Designing a nanobody against an archaeal SRPBCC domain-containing protein

Target sequence: MESLKFEVKVVAPLGEVYEAWLDTDTIKKWFSPEAHIDPRLEGAYELFFDPKDHDHMSTKGCTITQFKPKELLGFSWKGPDQYAELMNEPTPSTQVKVDFREENGETRLSLEHTGWGEGEQWAEAREWHRSAWEDVLAQLKSFMSGK

Starting nanobody, numbered sequentially along the chain: EVQLVESGGGLVQAGDSLRLSCTASGRTVIIHAMAWFRQAPGKEREFVSVIKLARGTTDYADSVRGRFSISADSAKNTVYLQMNSLKPEDTAVYYCAVIEYAFGGPFNSPEDYDHWGQGTQVTVSS

Computed backbone of the complex, before any changes:
Amino acid sequence: MESLKFEVKVVAPLGEVYEAWLDTDTIKKWFSPEAHIDPRLEGAYELFFDPKDHDHMSTKGCTITQFKPKELLGFSWKGPDQYAELMNEPTPSTQVKVDFREENGETRLSLEHTGWGEGEQWAEAREWHRSAWEDVLAQLKSFMSGK
Amino acid sequence: EVQLVESGGGLVQAGDSLRLSCTASGRTVIIHAMAWFRQAPGKEREFVSVIKLARGTTDYADSVRGRFSISADSAKNTVYLQMNSLKPEDTAVYYCAVIEYAFGGPFNSPEDYDHWGQGTQVTVSS
């Protein structure tokens, strides 16, 4: 199945936008209320969308798969509980890649989510994520512009 | 912790209008979406309406679609519910609720919500 692709212009310096994906105090202001991130290749990239239960609605166990400061951040991904058997078992099968480019003192961010399987359940999971990414990226834009 | 303060409830007659408001305050917290739920005596808390703050996207329960309108002032973390053409079956305690995280949807279940207000009573007499 084709990847999800998004392109977003963020009215903020590249360094600040890049750090917003890695700094746990910042990430909780736009993406996930709790996170554990070790900013290095193969370091943890764990987002906890339910702070009361880290074993559910989370990317626990996911890692940074591509790491190039101020240019590129890639990480493995886990789907929500309703798609967990499909997306996460026996191991997480999807990947997120974020490319950052400076544009006139602002940032152009490109996000690609790959690894979608075939069939109706995969199509539903992909559409769920398309809508979720649209919301989250709009939140990033709003957060960074209001700083 | 997020604190939610509702206002605007009261006693009205069928066909009247009311406007509810709810302000979220507290320490640094992501407010992704704000919603209204209601609970009539002897019934479970049910979804009324939601607004996602970053894009202003709204949704409504079928029972209120076309009569109720949700809006927000995201700069003040305040949500409004304009309730028009009220019916006796709209009688309930109306609760404001928020979601702190930004990933997922459709946000129409009470279990999706992290923080709740105390509720404001709306009573519609015939």

All structures and binding outcomes here are computed predictions, not measurements.

1. If R55H is made in the starting design, is binding predicted to suffer? Result: Yes. In CDR2, R55 lies against the target's E134 and A138 and forms salt bridges with E134 and D135. With histidine, no reliable pose emerges. This shorter, mostly neutral side chain probably cannot serve the acidic helix as arginine does. The starting design remains the running best.

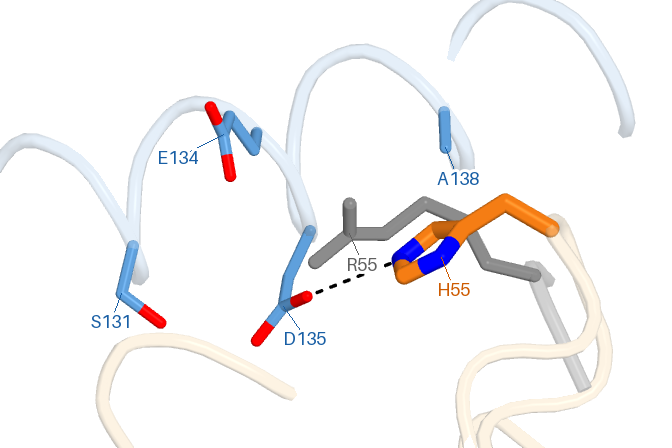
R55H near target S131, E134, D135 and A138, with the old side chain gray, the new one orange and target residues blue. Only one of the repeated predictions is pictured each time, with dashes for its possible hydrogen bonds; only those that persist from model to model count as bonds in the text.

2. Does H32N/K52R/G104R strengthen or weaken the modelled complex? Result: It strengthens it greatly. In CDR1, N32 only grazes the target's D135, where histidine packed. R52 keeps lysine's salt bridge to D135 and adds a hydrogen bond to target S131. In CDR3, where glycine made little contact, R104 rests on the target's F49 and hydrogen-bonds to its backbone, despite the like charge of target K52 nearby. No edit can be credited alone, and all three enter the running best.

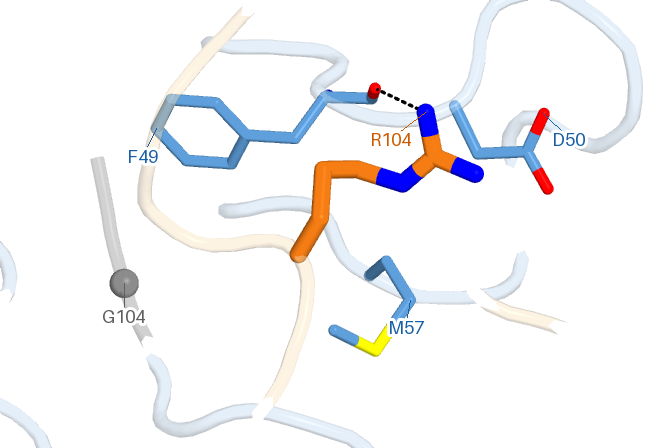
G104R near target F49, D50 and M57, with the old binder laid onto the new pose.

3. What is the expected effect of A102P on binding? Result: Essentially none. Alanine in this CDR3 position brushes several target residues, while proline packs against V136. The binder's R52 gains a hydrogen bond to the target's S131 backbone, but R104 loses its bond to F49, so the changes may cancel. A102 stays.

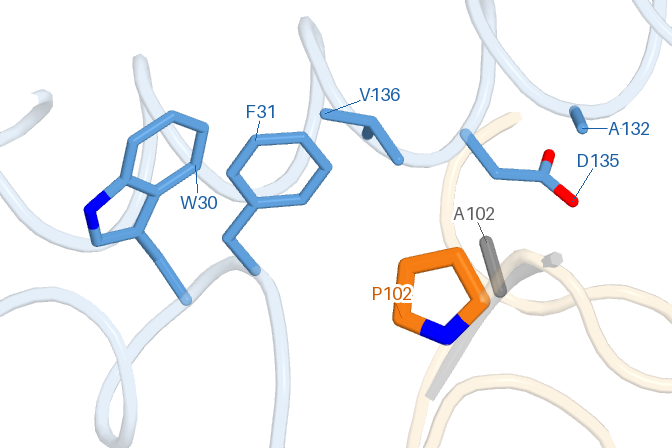
A102P near target W30, F31, A132, D135 and V136.

4. Is P106T expected to increase affinity? Result: Yes. Proline in CDR3 has no lasting target contact, whereas threonine lightly touches Q82 and W128. Elsewhere, the binder's N32 settles against D135 and R52 bonds to the S131 backbone, though F103 loses contact with the target's H129. Removing proline's constraint may let the loop seat better. T106 joins the running best.

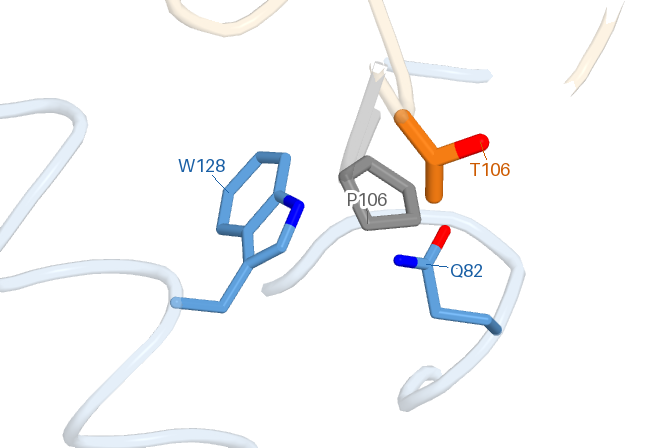
P106T near target Q82 and W128.

5. Would F103T hurt predicted binding? Result: Yes, severely. In CDR3, F103 nestles among the target's F31, F49, W77, W128, A132, W133 and V136, and the threonine variant has no dependable pose. A small, polar side chain presumably leaves this largely aromatic pocket unfilled. F103 stays.

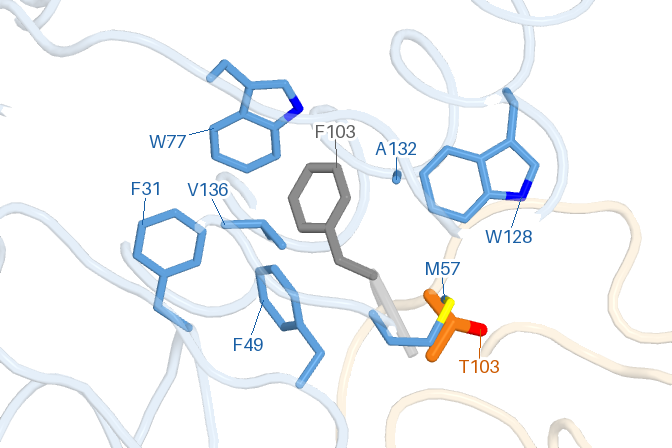
F103T near target F31, F49, W77 and W128, with the variant laid onto the earlier design's pose.

6. Does R104Y make the predicted complex stronger or weaker? Result: Much weaker. In the running best, R104 only skims the target's F49, D50 and M57. Tyrosine packs on F49 and D50, while the binder's N32 loses its packing on D135. Closer contact does not explain the drop, but losing a positive charge near acidic D50 might. R104 is kept.

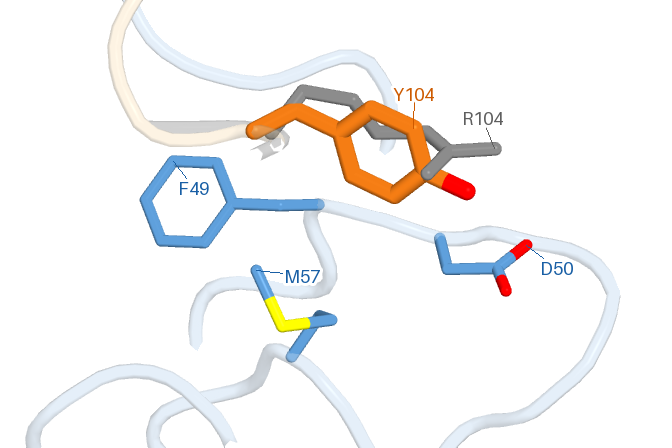
R104Y near target F49, D50 and M57.

7. How is I30V/R52L/T106I expected to affect binding? Result: It should diminish binding sharply. In CDR1, V30 keeps isoleucine's contacts with the target's W30 and Q139 and adds K29. I106 touches Q82 and W128 as lightly as threonine did. L52 gives up both hydrogen bonds to S131 and the salt bridge to D135, although the binder's R55 picks up bonds to those residues. Leucine at this polar site is the likeliest cause, but it is not isolated. None of the edits is kept.

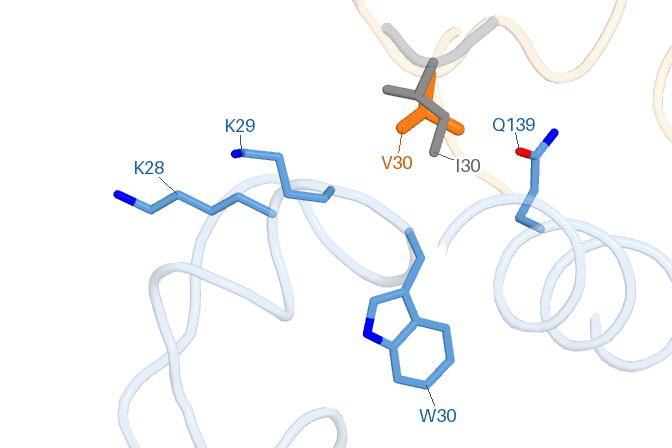
I30V near target K28, K29, W30 and Q139.

8. Is A54N/Y101H/F107E expected to raise affinity? Result: No, a large decrease is expected. In CDR2, N54 loosens alanine's packing on the target's D135. In CDR3, H101 still lies on target F31, S32 and P33 but lacks tyrosine's hydrogen bond to the K28 backbone, and E107 loses phenylalanine's faint contact with D135. The binder's R52 also loses its bonds to S131 and D135, while R55 gains a bridge to D135. Added negative charge may disturb this acidic site, though the blame cannot be apportioned. The running best stands.

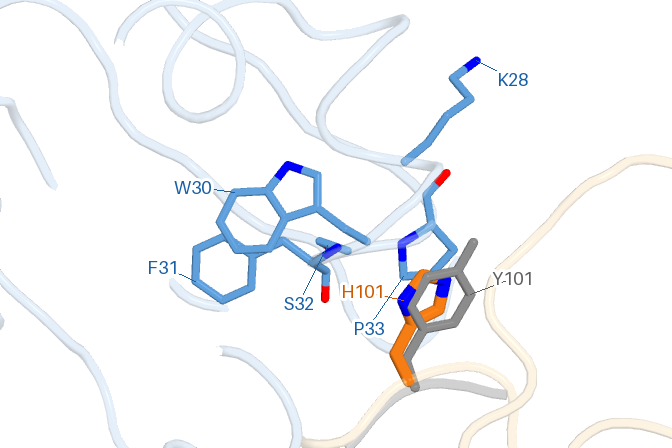
Y101H near target K28, W30, F31, S32 and P33.

9. If N32M/R52G/A102K is made, does modelled binding suffer? Result: Yes, heavily. Before the edits, N32 and R52 engage the target's D135, R52 also bonds to S131, and A102 sits on A132. Afterwards the binder cannot be placed with confidence. Glycine removes the side chain that made those bonds, and lysine may crowd alanine's spot, but the effects are not separable. All three edits are dropped.

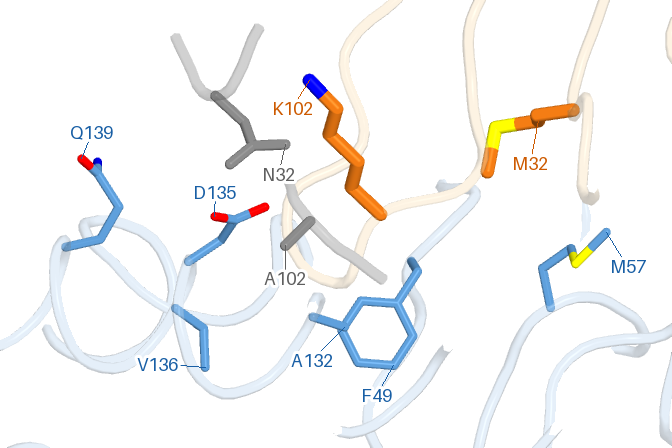
A102K and N32M near target F49, A132, D135, V136 and Q139.

10. Does F103I strengthen or weaken the computed complex? Result: It weakens it greatly. Phenylalanine's seat among the target's aromatic residues gives way to an uncertain pose. Isoleucine is hydrophobic, yet fares badly as threonine did, which suggests that the pocket needs the size and flat shape of a ring. F103 stays.

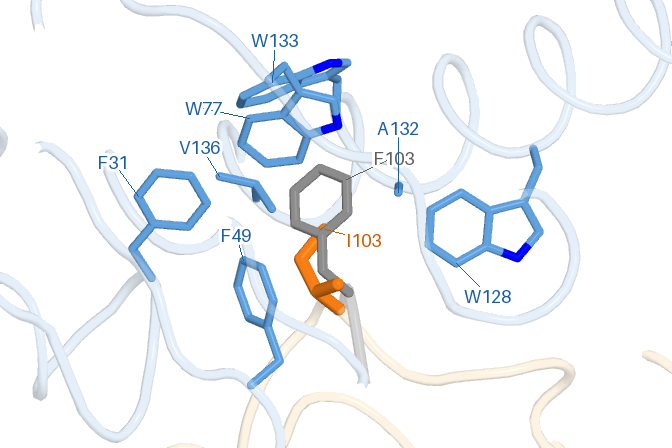
F103I near target F31, F49, W77, W128 and W133.

11. What effect should R52Y/T106L/F107T have on binding? Result: It is expected to diminish binding. Y52 only brushes the target's D135, losing arginine's bonds there and at S131. L106 packs more closely than threonine on target Q82 and W128, and T107 loses phenylalanine's light touch on D135. That added packing and a new bridge from the binder's R55 to D135 apparently fail to offset the losses. The running best is unchanged.

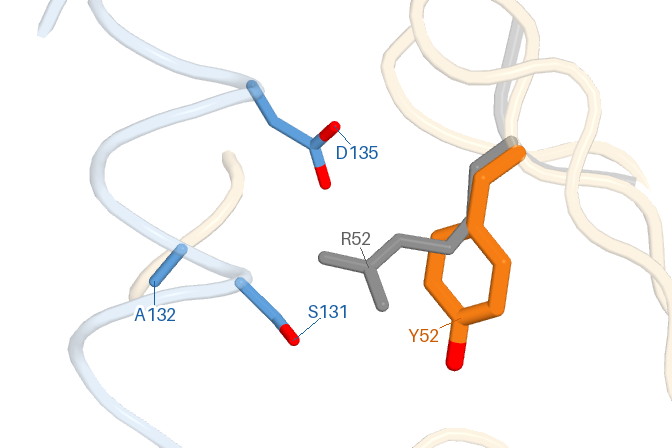
R52Y near target S131, A132 and D135.

12. Is Y101M predicted to increase affinity? Result: No, a decrease is predicted. Methionine spreads over the target's K28, K29, W30, F31 and P33 but cannot make tyrosine's hydrogen bond to the K28 backbone. The binder's N32 and A102 also lose their packing on D135 and A132. Broad contact seems a poor substitute for a ring anchored by its hydroxyl. Y101 stays.

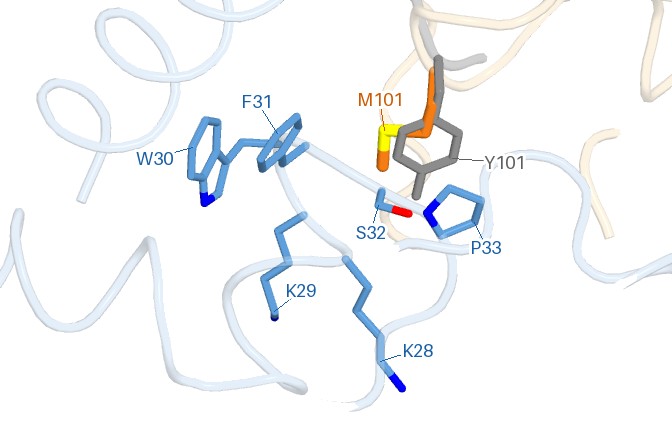
Y101M near target K28, K29, W30, F31, S32 and P33.

13. Would predicted binding suffer with Y101R? Result: Yes, markedly. Of tyrosine's contacts, arginine retains only the target's P33, and the binder's I30 and A102 lose their packing on W30 and A132. Like methionine, it lacks the ring and the backbone bond, and its charge may also be unwelcome near target K28 and K29. Y101 is retained.

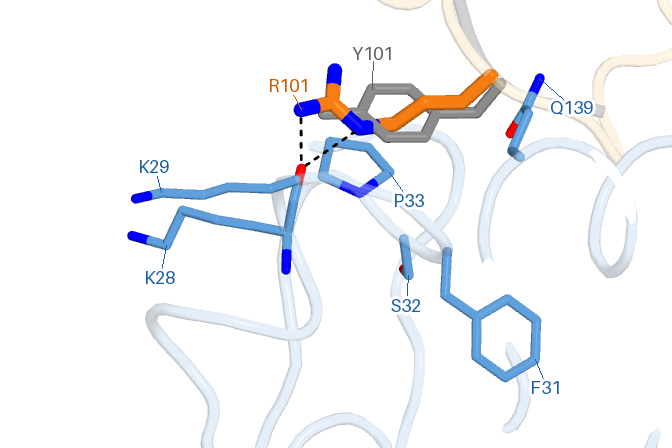
Y101R near target K28, K29, F31, S32 and P33.

14. Does R52E strengthen or weaken the modelled complex? Result: It weakens it. Glutamate still hydrogen-bonds to the target's S131, but loses the backbone bond and puts a negative charge beside D135 in place of a salt bridge. The binder's R55 and R104 gain bridges to D135 and D50, which may cushion the loss. This single edit supports a preference for positive charge here, and R52 stays.

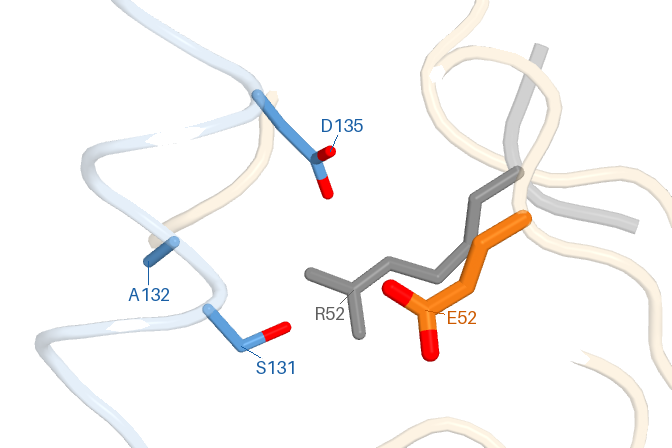
R52E near target S131, A132 and D135.

15. What is the expected effect of I30W/F103L/T106P? Result: Greatly diminished binding, with no trustworthy pose. Tryptophan adds bulk where I30 meets the target's W30 and Q139, leucine replaces the ring in the aromatic pocket, and proline reverses the earlier favorable edit beside Q82 and W128. The other substitutions at 103 make F103L a strong suspect, though any of the three may contribute. None is kept.

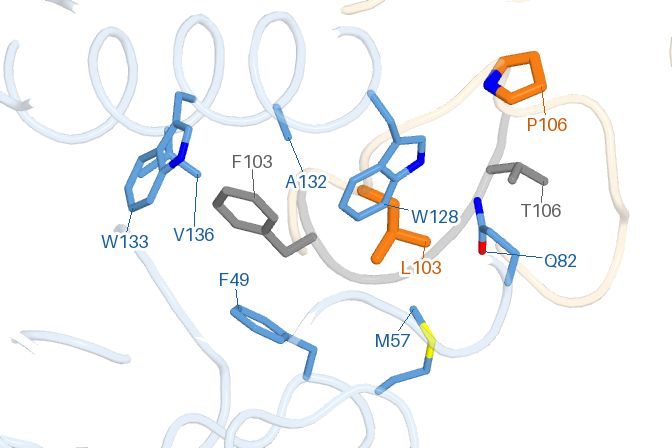
F103L and T106P near target F49, Q82, W128 and W133, with the variant laid onto the earlier design's pose.

16. Is T106N expected to increase affinity? Result: Yes. Where threonine only grazes the target's Q82 and W128, asparagine hydrogen-bonds to both, probably because its amide has the reach and the donor and acceptor groups to pair with them. The binder's R104 gains a salt bridge to D50 and R55 packs on A138, while N32 loses its packing on D135. N106 enters the running best.

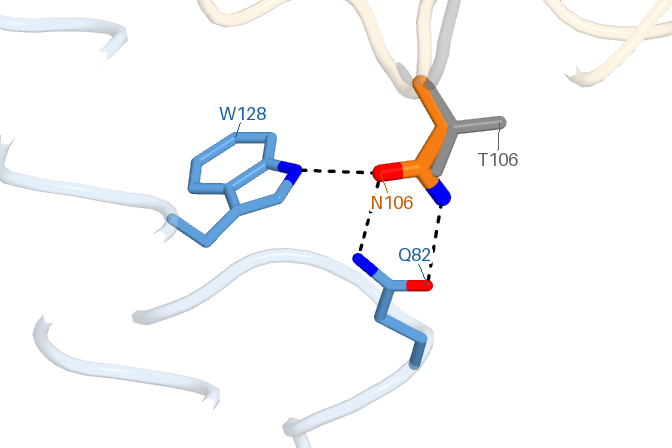
T106N near target Q82 and W128.

The best design overall carries H32N/K52R/G104R/P106N. It has a confidently modelled interface and is predicted to bind far better than the starting design.

Final sequence: EVQLVESGGGLVQAGDSLRLSCTASGRTVIINAMAWFRQAPGKEREFVSVIRLARGTTDYADSVRGRFSISADSAKNTVYLQMNSLKPEDTAVYYCAVIEYAFRGNFNSPEDYDHWGQGTQVTVSS

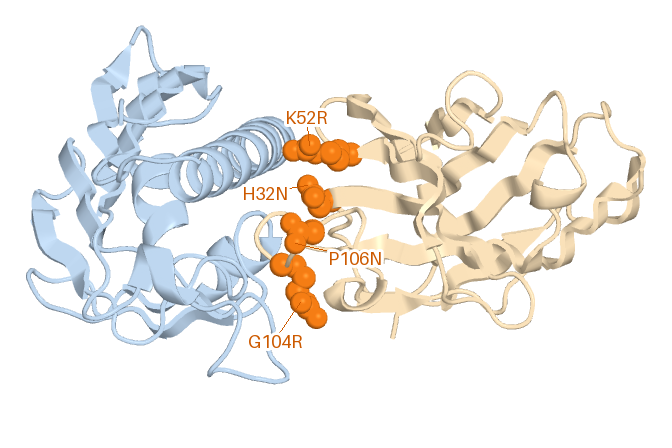
The final complex, with the target pale blue, the binder pale orange and side chains that differ from the start as orange spheres.

The predictions favor a binder that combines aromatic packing with well-placed charges. At the center, F103 fills the pocket formed by the target's F31, F49, W77, W128, A132, W133 and V136. Beside it, Y101 covers target F31 to P33 and hydrogen-bonds to the K28 backbone. Arginines suit the target's acidic residues, with R52 engaging D135 and S131, R55 engaging E134, and R104 engaging D50. At binder position 106, asparagine is favored for its hydrogen bonds to Q82 and W128. The binder's I30 and A102 add modest packing on target K29 and W30 and on A132, respectively, and proline is tolerated at 102.

The predictions argue against threonine or aliphatic side chains at 103, methionine or arginine at 101, proline at 106, and giving up the positive charge at 52, 55 or 104. Extra packing is not predicted to make up for a lost charge or a well-placed hydrogen bond.